A binder at this site on a PPOX class probable F420-dependent enzyme from Actinomycetes faces a mixed chemical problem. The surface is rich in arginine, but acidic, aromatic and small nonpolar side chains lie among the positive charges. Any group placed here must suit its neighbours well enough to repay the cost of displacing water.

Target sequence: MPKPPVSEPVAELLAKANPATITTLRKDGTPVSVATWYLWQNGQVLVNMDVSRKRLEHMRRDPRVALTVLDSDGWYRHVSLQGRVARLYTDGDLTDIDRLARHYIGKQYPERSRGRVSALIDIDQWFAWGIDD

Starting nanobody: QVQLVESGGGLVQAGGSLRLSCAASGITDAIYATGWYRQAPGKERELVAGITSRGGSTYYADSVKGRFTISRDNAKNTVYLQMNSLKPEDTAVYYCAAILLDDFEPSYWGQGTQVTVSS

Modelled complex:
């Protein structure tokens, strides 16, 4: 699988508000995959989650993650990302979830009272299908 | 804030029916779907039925297909679970949950309503 940086056409795909999954590892190494919003920024993936999410515990224990990103216009264009959590931090003013919400639904995130955590994910390897260079 | 209040639980004989209601208040624009979950003593909470807020797509666990029907009244912000042909194994505390947009996981839970099916 190619190493960073991703190609320009892949970066353009990742910049869209696409369906995506993130995979994290349980204590026993079992992979768990869930749907998630994400943001492509500065060669990294940003994800944000409610403080109650099990995958947050997984990330704290083992930073290895994988993402699959499917083009919103057709899933035969897609990207696999292997990476690691470089940073976890509290989204105390809801700035990050609001950036994600504006990206996906065109407005700030409607839920204002729950605690949230952001993860910045460095990409180690990537692969893409259906994307011309 | 989203608040969820369940009602309609009770004691019923096997073969009987109950209708559960889940009334939502607060910010409803963030709700992608509403799910009915149940938890029997000593067991994990399980998803029984779900309905999306837009389009009305439904989900049912295999154990309840054909017997349970989930529906929604958008004007009242209320989701219903019609439970017919009830069996003793349907005995549980039933919870509704609001599933939010960003990762499709339940973020709000009701207090629960007890359903007891006697043989």
């Amino acid at each position: 699988m190619p190493k960073p940086p991703v190609s320009e056409p892949v970066a353009e795909l990742l910049a869209k508000a696409n369906p995506a999954t993130i995979t994290t590892l349980r204590k026993d190494g079992t992979p768990v995959s869930v749907a998630t919003w994400y943001l492509w920024q500065n060669g990294q993936v940003l994800v944000n989650m409610d403080v109650s999410r099990k995958r947050l515990e997984h990330m704290r224990r083992d930073p290895r993650v994988a993402l699959t990103v499917l083009d919103s216009d057709g899933w035969y264009r897609h990207v696999s990302l292997q990476g690691r959590v470089a940073r976890l931090y509290t989204d105390g003013d809801l700035t990050d979830i609001d950036r994600l919400a504006r990206h996906y639904i065109g407005k700030q995130y409607p839920e204002r009272s729950r605690g949230r955590v952001s993860a910045l994910i460095d990409i180690d390897q990537w692969f893409a299908w259906g994307i011309d260079d | 804030q989203v608040q969820l209040v369940e009602s309609g639980g009770g004691l019923v004989q096997a073969g009987g029916s109950l209708r559960l209601s889940c009334a939502a208040s607060g910010i409803t624009d963030a709700i992608y779907a509403t799910g009915w979950y149940r938890q029997a003593p000593g067991k994990e909470r399980e998803l029984v039925a779900g309905i999306t807020s837009r389009g009305g797509s439904t989900y049912y666990a295999d154990s309840v297909k054909g017997r349970f029907t989930i529906s929604r009244d958008n004007a009242k912000n209320t989701v219903y679970l019609q439970m017919n042909s009830l069996k003793p194994e349907d005995t549980a505390v039933y919870y509704c949950a609001a599933i939010l947009l960003d990762d499709f996981e339940p973020s709000y839970w009701g207090q629960g309503t007890q359903v007891t099916v006697s043989s």

Every structure and outcome below is computed, with effects on binding estimated from modelled interfaces and not measured. Residues are numbered sequentially along each chain, without an antibody numbering scheme.

The nanobody binds mainly through CDR3, residues 100 to 108, with CDR1 alongside. Each trial is compared with the parent sequence, meaning the best design up to that point.

## Trial 1: D102Y and Y108K

Together, these CDR3 mutations are predicted to be strongly deleterious. In the parent sequence, Asp102 forms a salt bridge with target Arg116 and hydrogen bonds with Tyr109 and the Trp37 backbone, while Tyr108 lies against target Glu111 and Arg114. The variant has no reliable pose. Losing either the charge pair or the aromatic contact could be responsible.

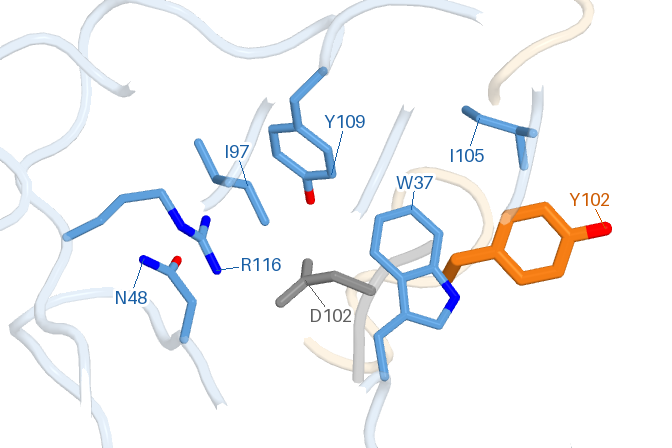
D102Y near target Trp37, Tyr109 and Arg116, with the old side chain gray, the new one orange and target residues blue. Throughout, dashed lines are the polar contacts of just the one model drawn; the text goes by what most predictions agree on, which may be fewer bonds.

## Trial 2: L101Q

This CDR3 mutation is predicted to be neutral. Glutamine rests against target Trp37 as leucine does, suggesting that the contact does not need a wholly nonpolar partner. The parent sequence is kept.

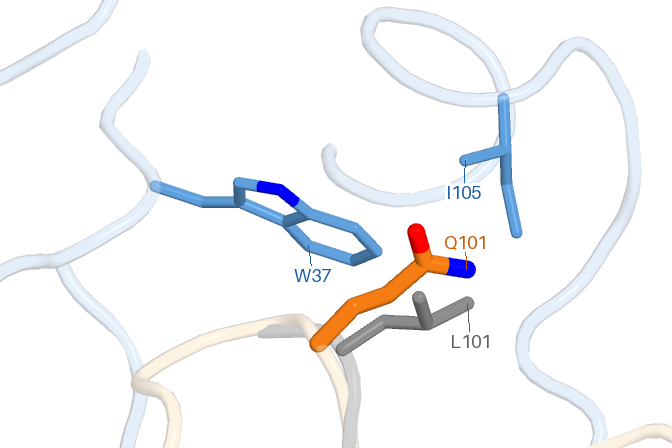
L101Q beside target Trp37 and Ile105.

## Trial 3: D103W and F104Y

Computed binding goes down sharply, and no dependable complex emerges. Binder Asp103 normally pairs with both Arg53 and Arg55 of the target, and Phe104 covers target Ala35. Replacing a small anion with a bulky indole is a plausible cause, although the added hydroxyl at 104 may contribute.

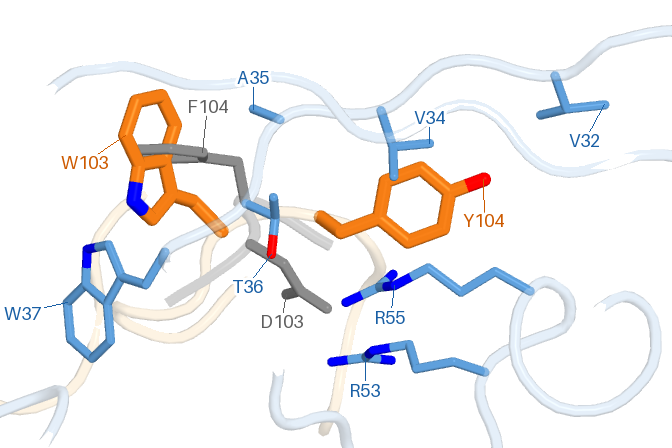
D103W and F104Y near target Ala35, Arg53 and Arg55.

## Trial 4: A30V and D103E

The combination is predicted to be neutral and is not retained. In CDR1, Val30 extends alanine's contact with target Pro110 to Tyr109 and Glu111. Glu103 keeps both salt bridges and reaches target Arg116 too, but it approaches the negative charge of target Asp50, and binder Asp102 loses its backbone bond to Trp37. Gains and losses may cancel.

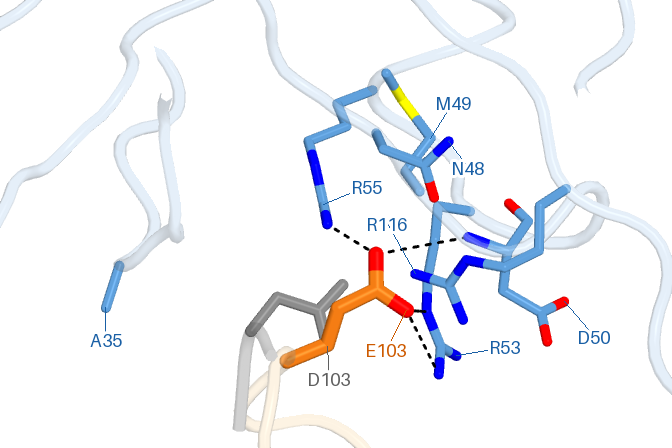
D103E among target Asp50, Arg53, Arg55 and Arg116.

## Trial 5: D102M and Y108Q

A strongly deleterious effect is predicted, with no trustworthy pose. Methionine cannot replace the binder's salt bridge to target Arg116, and glutamine offers no ring to target Glu111 and Arg114. As in trial 1, the two positions change together, so their contributions cannot be separated.

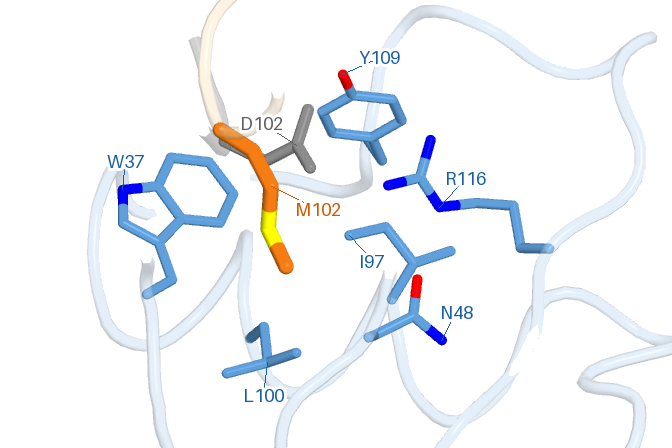
D102M near target Trp37, Tyr109 and Arg116.

## Trial 6: S107I

Computed binding goes up with this single CDR3 mutation. Serine hydrogen bonds to target Arg53 and, through its backbone, to Arg114. Isoleucine gives up both bonds and packs against target Asp50 and Arg114. Charged side chains also have methylene groups, and covering these may be worth more than polar bonds that compete with water. The gain comes even though binder Tyr108 loses packing with Glu111 and binder Arg54 nears the like-charged target Lys107. Ile107 enters the parent sequence.

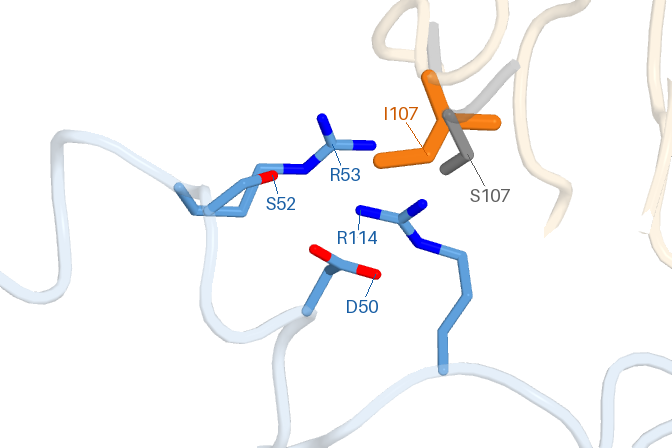
S107I beside target Asp50, Arg53 and Arg114.

## Trial 7: D29R and D103F

These mutations are predicted to be highly deleterious. The first reverses the CDR1 charge that pairs with target Lys107, and the second removes the carboxylate shared by target Arg53 and Arg55. No convincing pose remains. Both changes plausibly spoil the charge match with this basic surface.

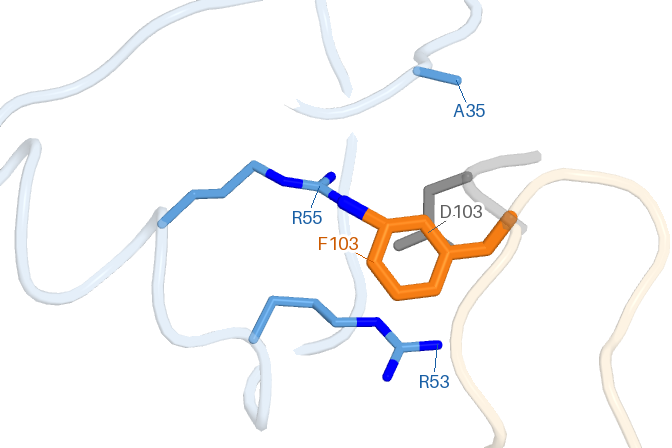
D103F near target Ala35, Arg53 and Arg55.

## Trial 8: D102E and E105Q

This CDR3 pair is predicted to be beneficial. Glu102 preserves the backbone bond to target Trp37 and the salt bridge to Arg116. One methylene longer than aspartate, it also reaches target Arg55 and Ile97, while giving up its Tyr109 contacts. Gln105 packs less against target Arg53 but keeps a backbone hydrogen bond to it, which needs no side-chain charge. Elsewhere, binder Ile27 meets Glu111 and the Leu101 backbone bonds to Tyr109. Neither mutation can be credited alone, and both are carried forward.

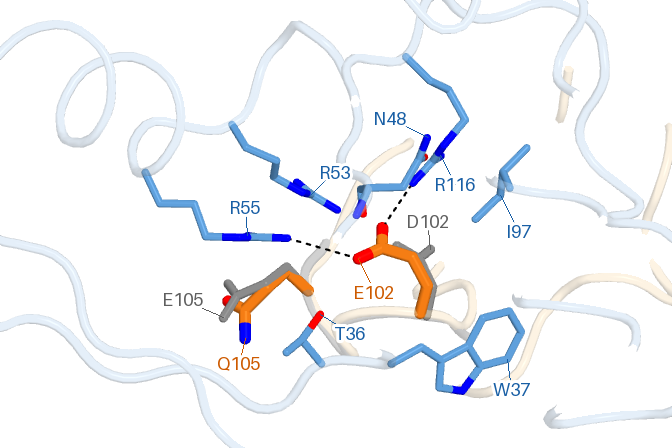
D102E and E105Q near target Trp37, Arg53, Arg55 and Arg116.

## Trial 9: F104L and I107G

Computed binding goes down steeply. Leu104 still touches target Ala35, but Gly107 replaces isoleucine's packing against Asp50 and Arg114 with just a backbone hydrogen bond to Arg114. Binder Glu102 also loses its bridge to Arg55. The missing side chain at 107 is the likelier cause, though this pair cannot establish that.

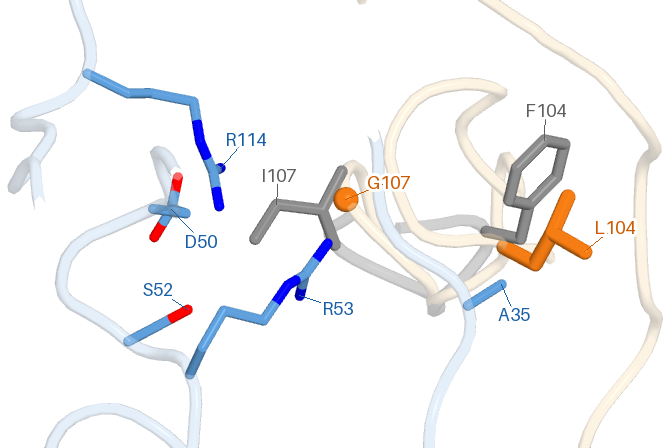
F104L and I107G near target Ala35, Asp50 and Arg114.

## Trial 10: A30H and I107G

Here the predicted effect is neutral. Gly107 again forfeits the packing on target Asp50 and Arg114. In CDR1, however, His30 spans target Tyr109 and Pro110, where alanine touches only the proline. Binder Ile27 shifts onto Pro110 and Asp29 pairs with target Lys107. A better seated CDR1 may offset a loss in CDR3, but the parent sequence stands.

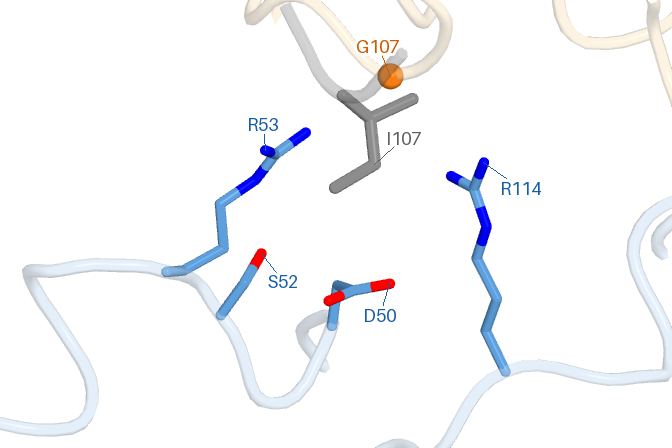
I107G beside target Asp50, Arg53 and Arg114.

## Trial 11: I107G

Alone, this mutation is predicted to be strongly deleterious. The backbone bond to target Arg114 apparently cannot replace the lost packing, and binder Gln1 and Ile27 lose contacts with Glu111. Glycine may also loosen the loop. Since trial 10 differs only by A30H, the histidine appears to compensate in that background.

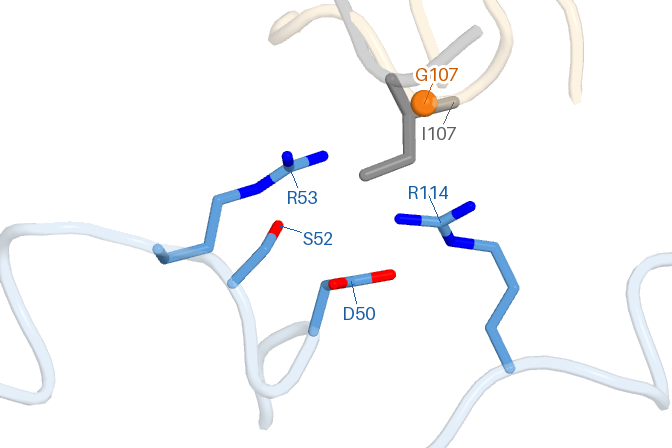
I107G with target Asp50, Ser52, Arg53 and Arg114.

## Trial 12: I107Y and Y108W

Computed binding goes far down when these neighbours are enlarged. Ile107 and Tyr108 ordinarily pack against target Asp50, Glu111 and Arg114, but the variant cannot be placed with confidence. Crowding is a reasonable guess, with no way to tell which ring is responsible.

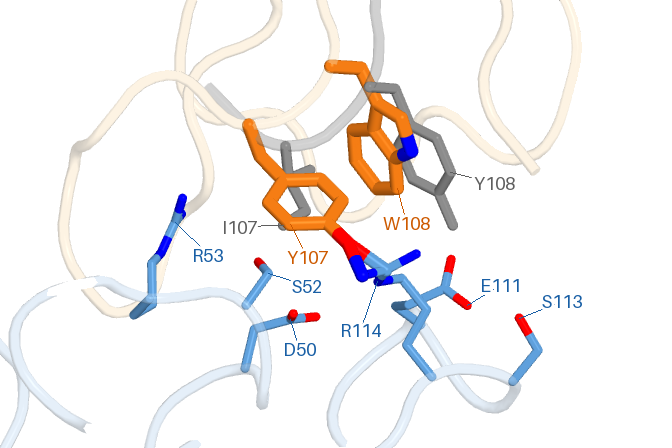
I107Y and Y108W near target Asp50, Glu111 and Arg114.

## Trial 13: Q105E and I107S

Restoring these two starting residues is predicted to be markedly deleterious. Glu105 regains packing on target Arg53, and Ser107 recovers its hydrogen bonds to Arg53 and Arg114. Isoleucine's packing disappears, however, as does that of binder Glu102 on Arg116. The result agrees with trial 6 in favoring nonpolar contact at 107, although the change at 105 may share the cost.

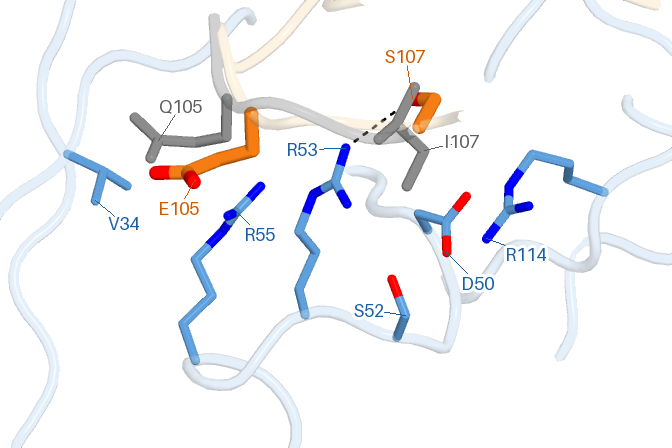
Q105E and I107S near target Asp50, Arg53 and Arg114.

## Trial 14: I107D

Computed binding goes down by a wide margin. Asp107 forms a salt bridge with target Arg53, but it sits close to target Asp50 and loses isoleucine's packing. Binder Gln105 also loses its backbone bond to Arg53. Repulsion and desolvation probably outweigh the new ion pair, so a nearby arginine is not reason enough to add an acid.

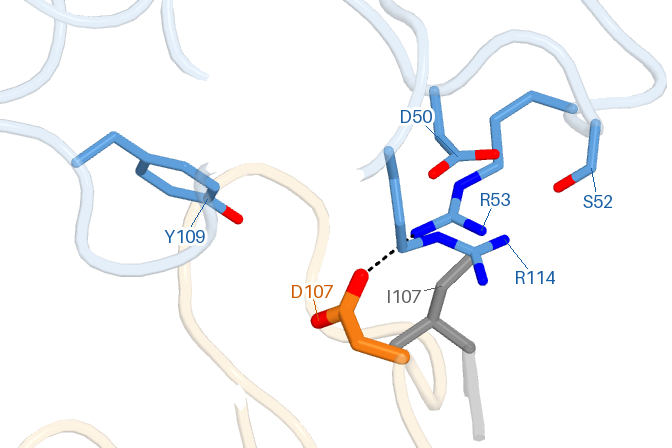
I107D among target Asp50, Arg53 and Arg114.

## Trial 15: A30H and R54K

These mutations are predicted to be neutral and are not adopted. His30 again covers target Tyr109 and Pro110, and binder Asp29 pairs with target Lys107, while binder Leu101 loses its contacts with Trp37 and Tyr109. Neither arginine nor lysine at CDR2 position 54 touches the target consistently. The wider contact at 30 evidently does not guarantee a gain.

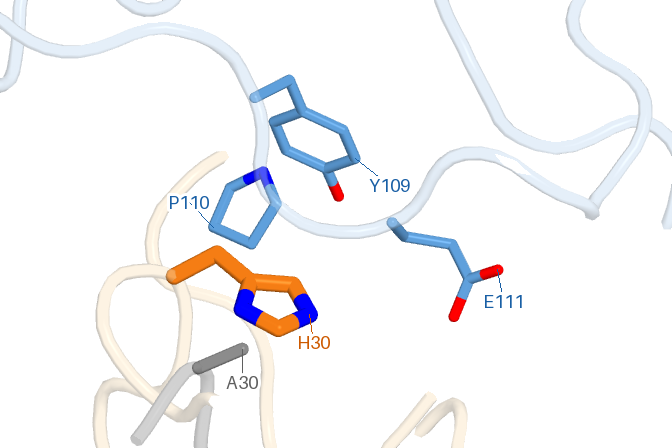
A30H beside target Tyr109, Pro110 and Glu111.

## Trial 16: A30H and F104L

Computed binding goes up. His30 lies against target Tyr109 and Pro110, and Leu104 takes over phenylalanine's contact with Ala35, which therefore needs no aromatic ring. Binder Asp29 pairs with target Lys107 and Glu102 bonds to Tyr109, while Leu101 draws away from Trp37. These shifts also occur in trial 15, so the contacts do not explain the different outcome. Both mutations join the parent sequence.

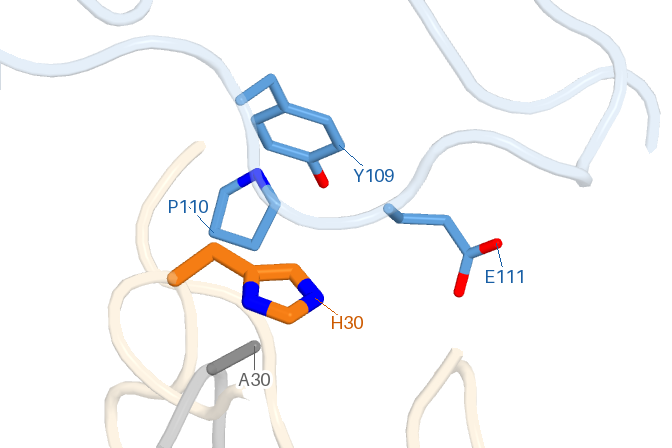
A30H with target Tyr109, Pro110 and Glu111.

## Trial 17: H30Y and L101I

The pair is predicted to be deleterious. Tyr30 keeps the contacts with target Tyr109 and Pro110 and adds a hydrogen bond to Glu111. Ile101 packs against target Trp37 and Ile105, which leucine only grazes. Yet binder Ile27 loses contact with Pro110, and Tyr108 no longer packs on Glu111. The new contacts may come at the expense of their neighbours, and neither mutation is kept.

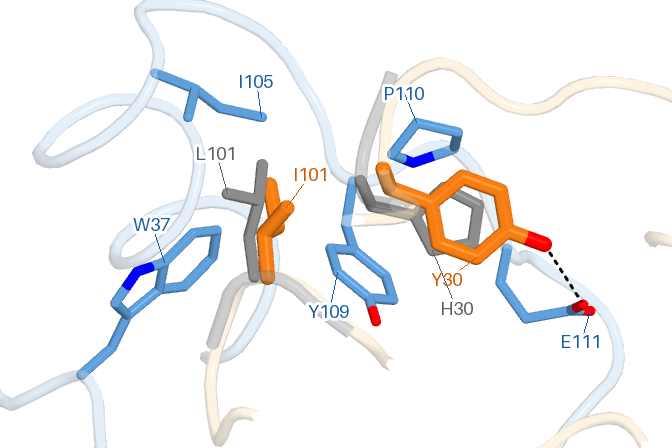
H30Y and L101I near target Trp37, Ile105, Pro110 and Glu111.

## The resulting design

The best design is that of trial 16, carrying A30H, D102E, F104L, E105Q and S107I. Its modelled interface is confident, and its predicted binding is far better than that of the starting nanobody.

Final sequence: QVQLVESGGGLVQAGGSLRLSCAASGITDHIYATGWYRQAPGKERELVAGITSRGGSTYYADSVKGRFTISRDNAKNTVYLQMNSLKPEDTAVYYCAAILLEDLQPIYWGQGTQVTVSS

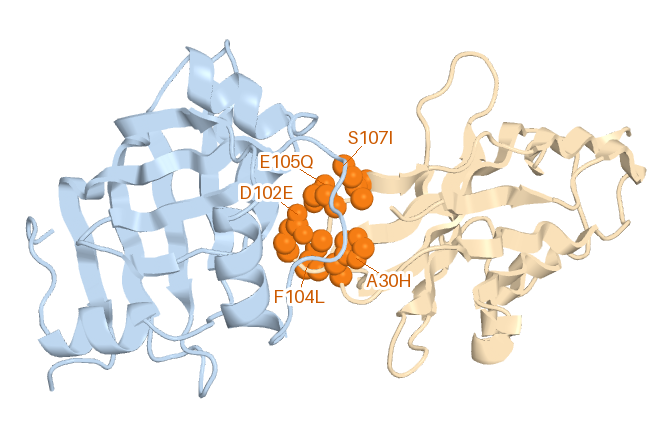
The final complex, with the target pale blue, the binder pale orange and the side chains that differ from the start as orange spheres.

The predictions favor a CDR3 that combines well placed acids with moderately sized nonpolar groups. Binder Glu102 pairs with target Arg116 while its backbone bonds to Trp37, and Asp103 engages Arg53 and Arg55. Every variant that removes either acid loses its pose, although each carries a second mutation. The clearest preference is for isoleucine at 107, packed against target Asp50, Arg53 and Arg114.

Around this core, the models favor leucine at 104 over target Ala35, backbone bonds from Gln105 and Pro106 to Arg53, and Tyr108 against Glu111. In CDR1, Asp29 complements target Lys107, and histidine at 30 covers Tyr109 and Pro110, with a benefit that depends on the accompanying mutations. Position 101 tolerates a polar side chain.

The predictions argue against glycine, serine or aspartate at 107, bulky neutral residues in place of the acids at 102 and 103, and enlarging 107 and 108 together. They also give no reason to pursue an extra salt bridge or hydrogen bond when it costs packing nearby.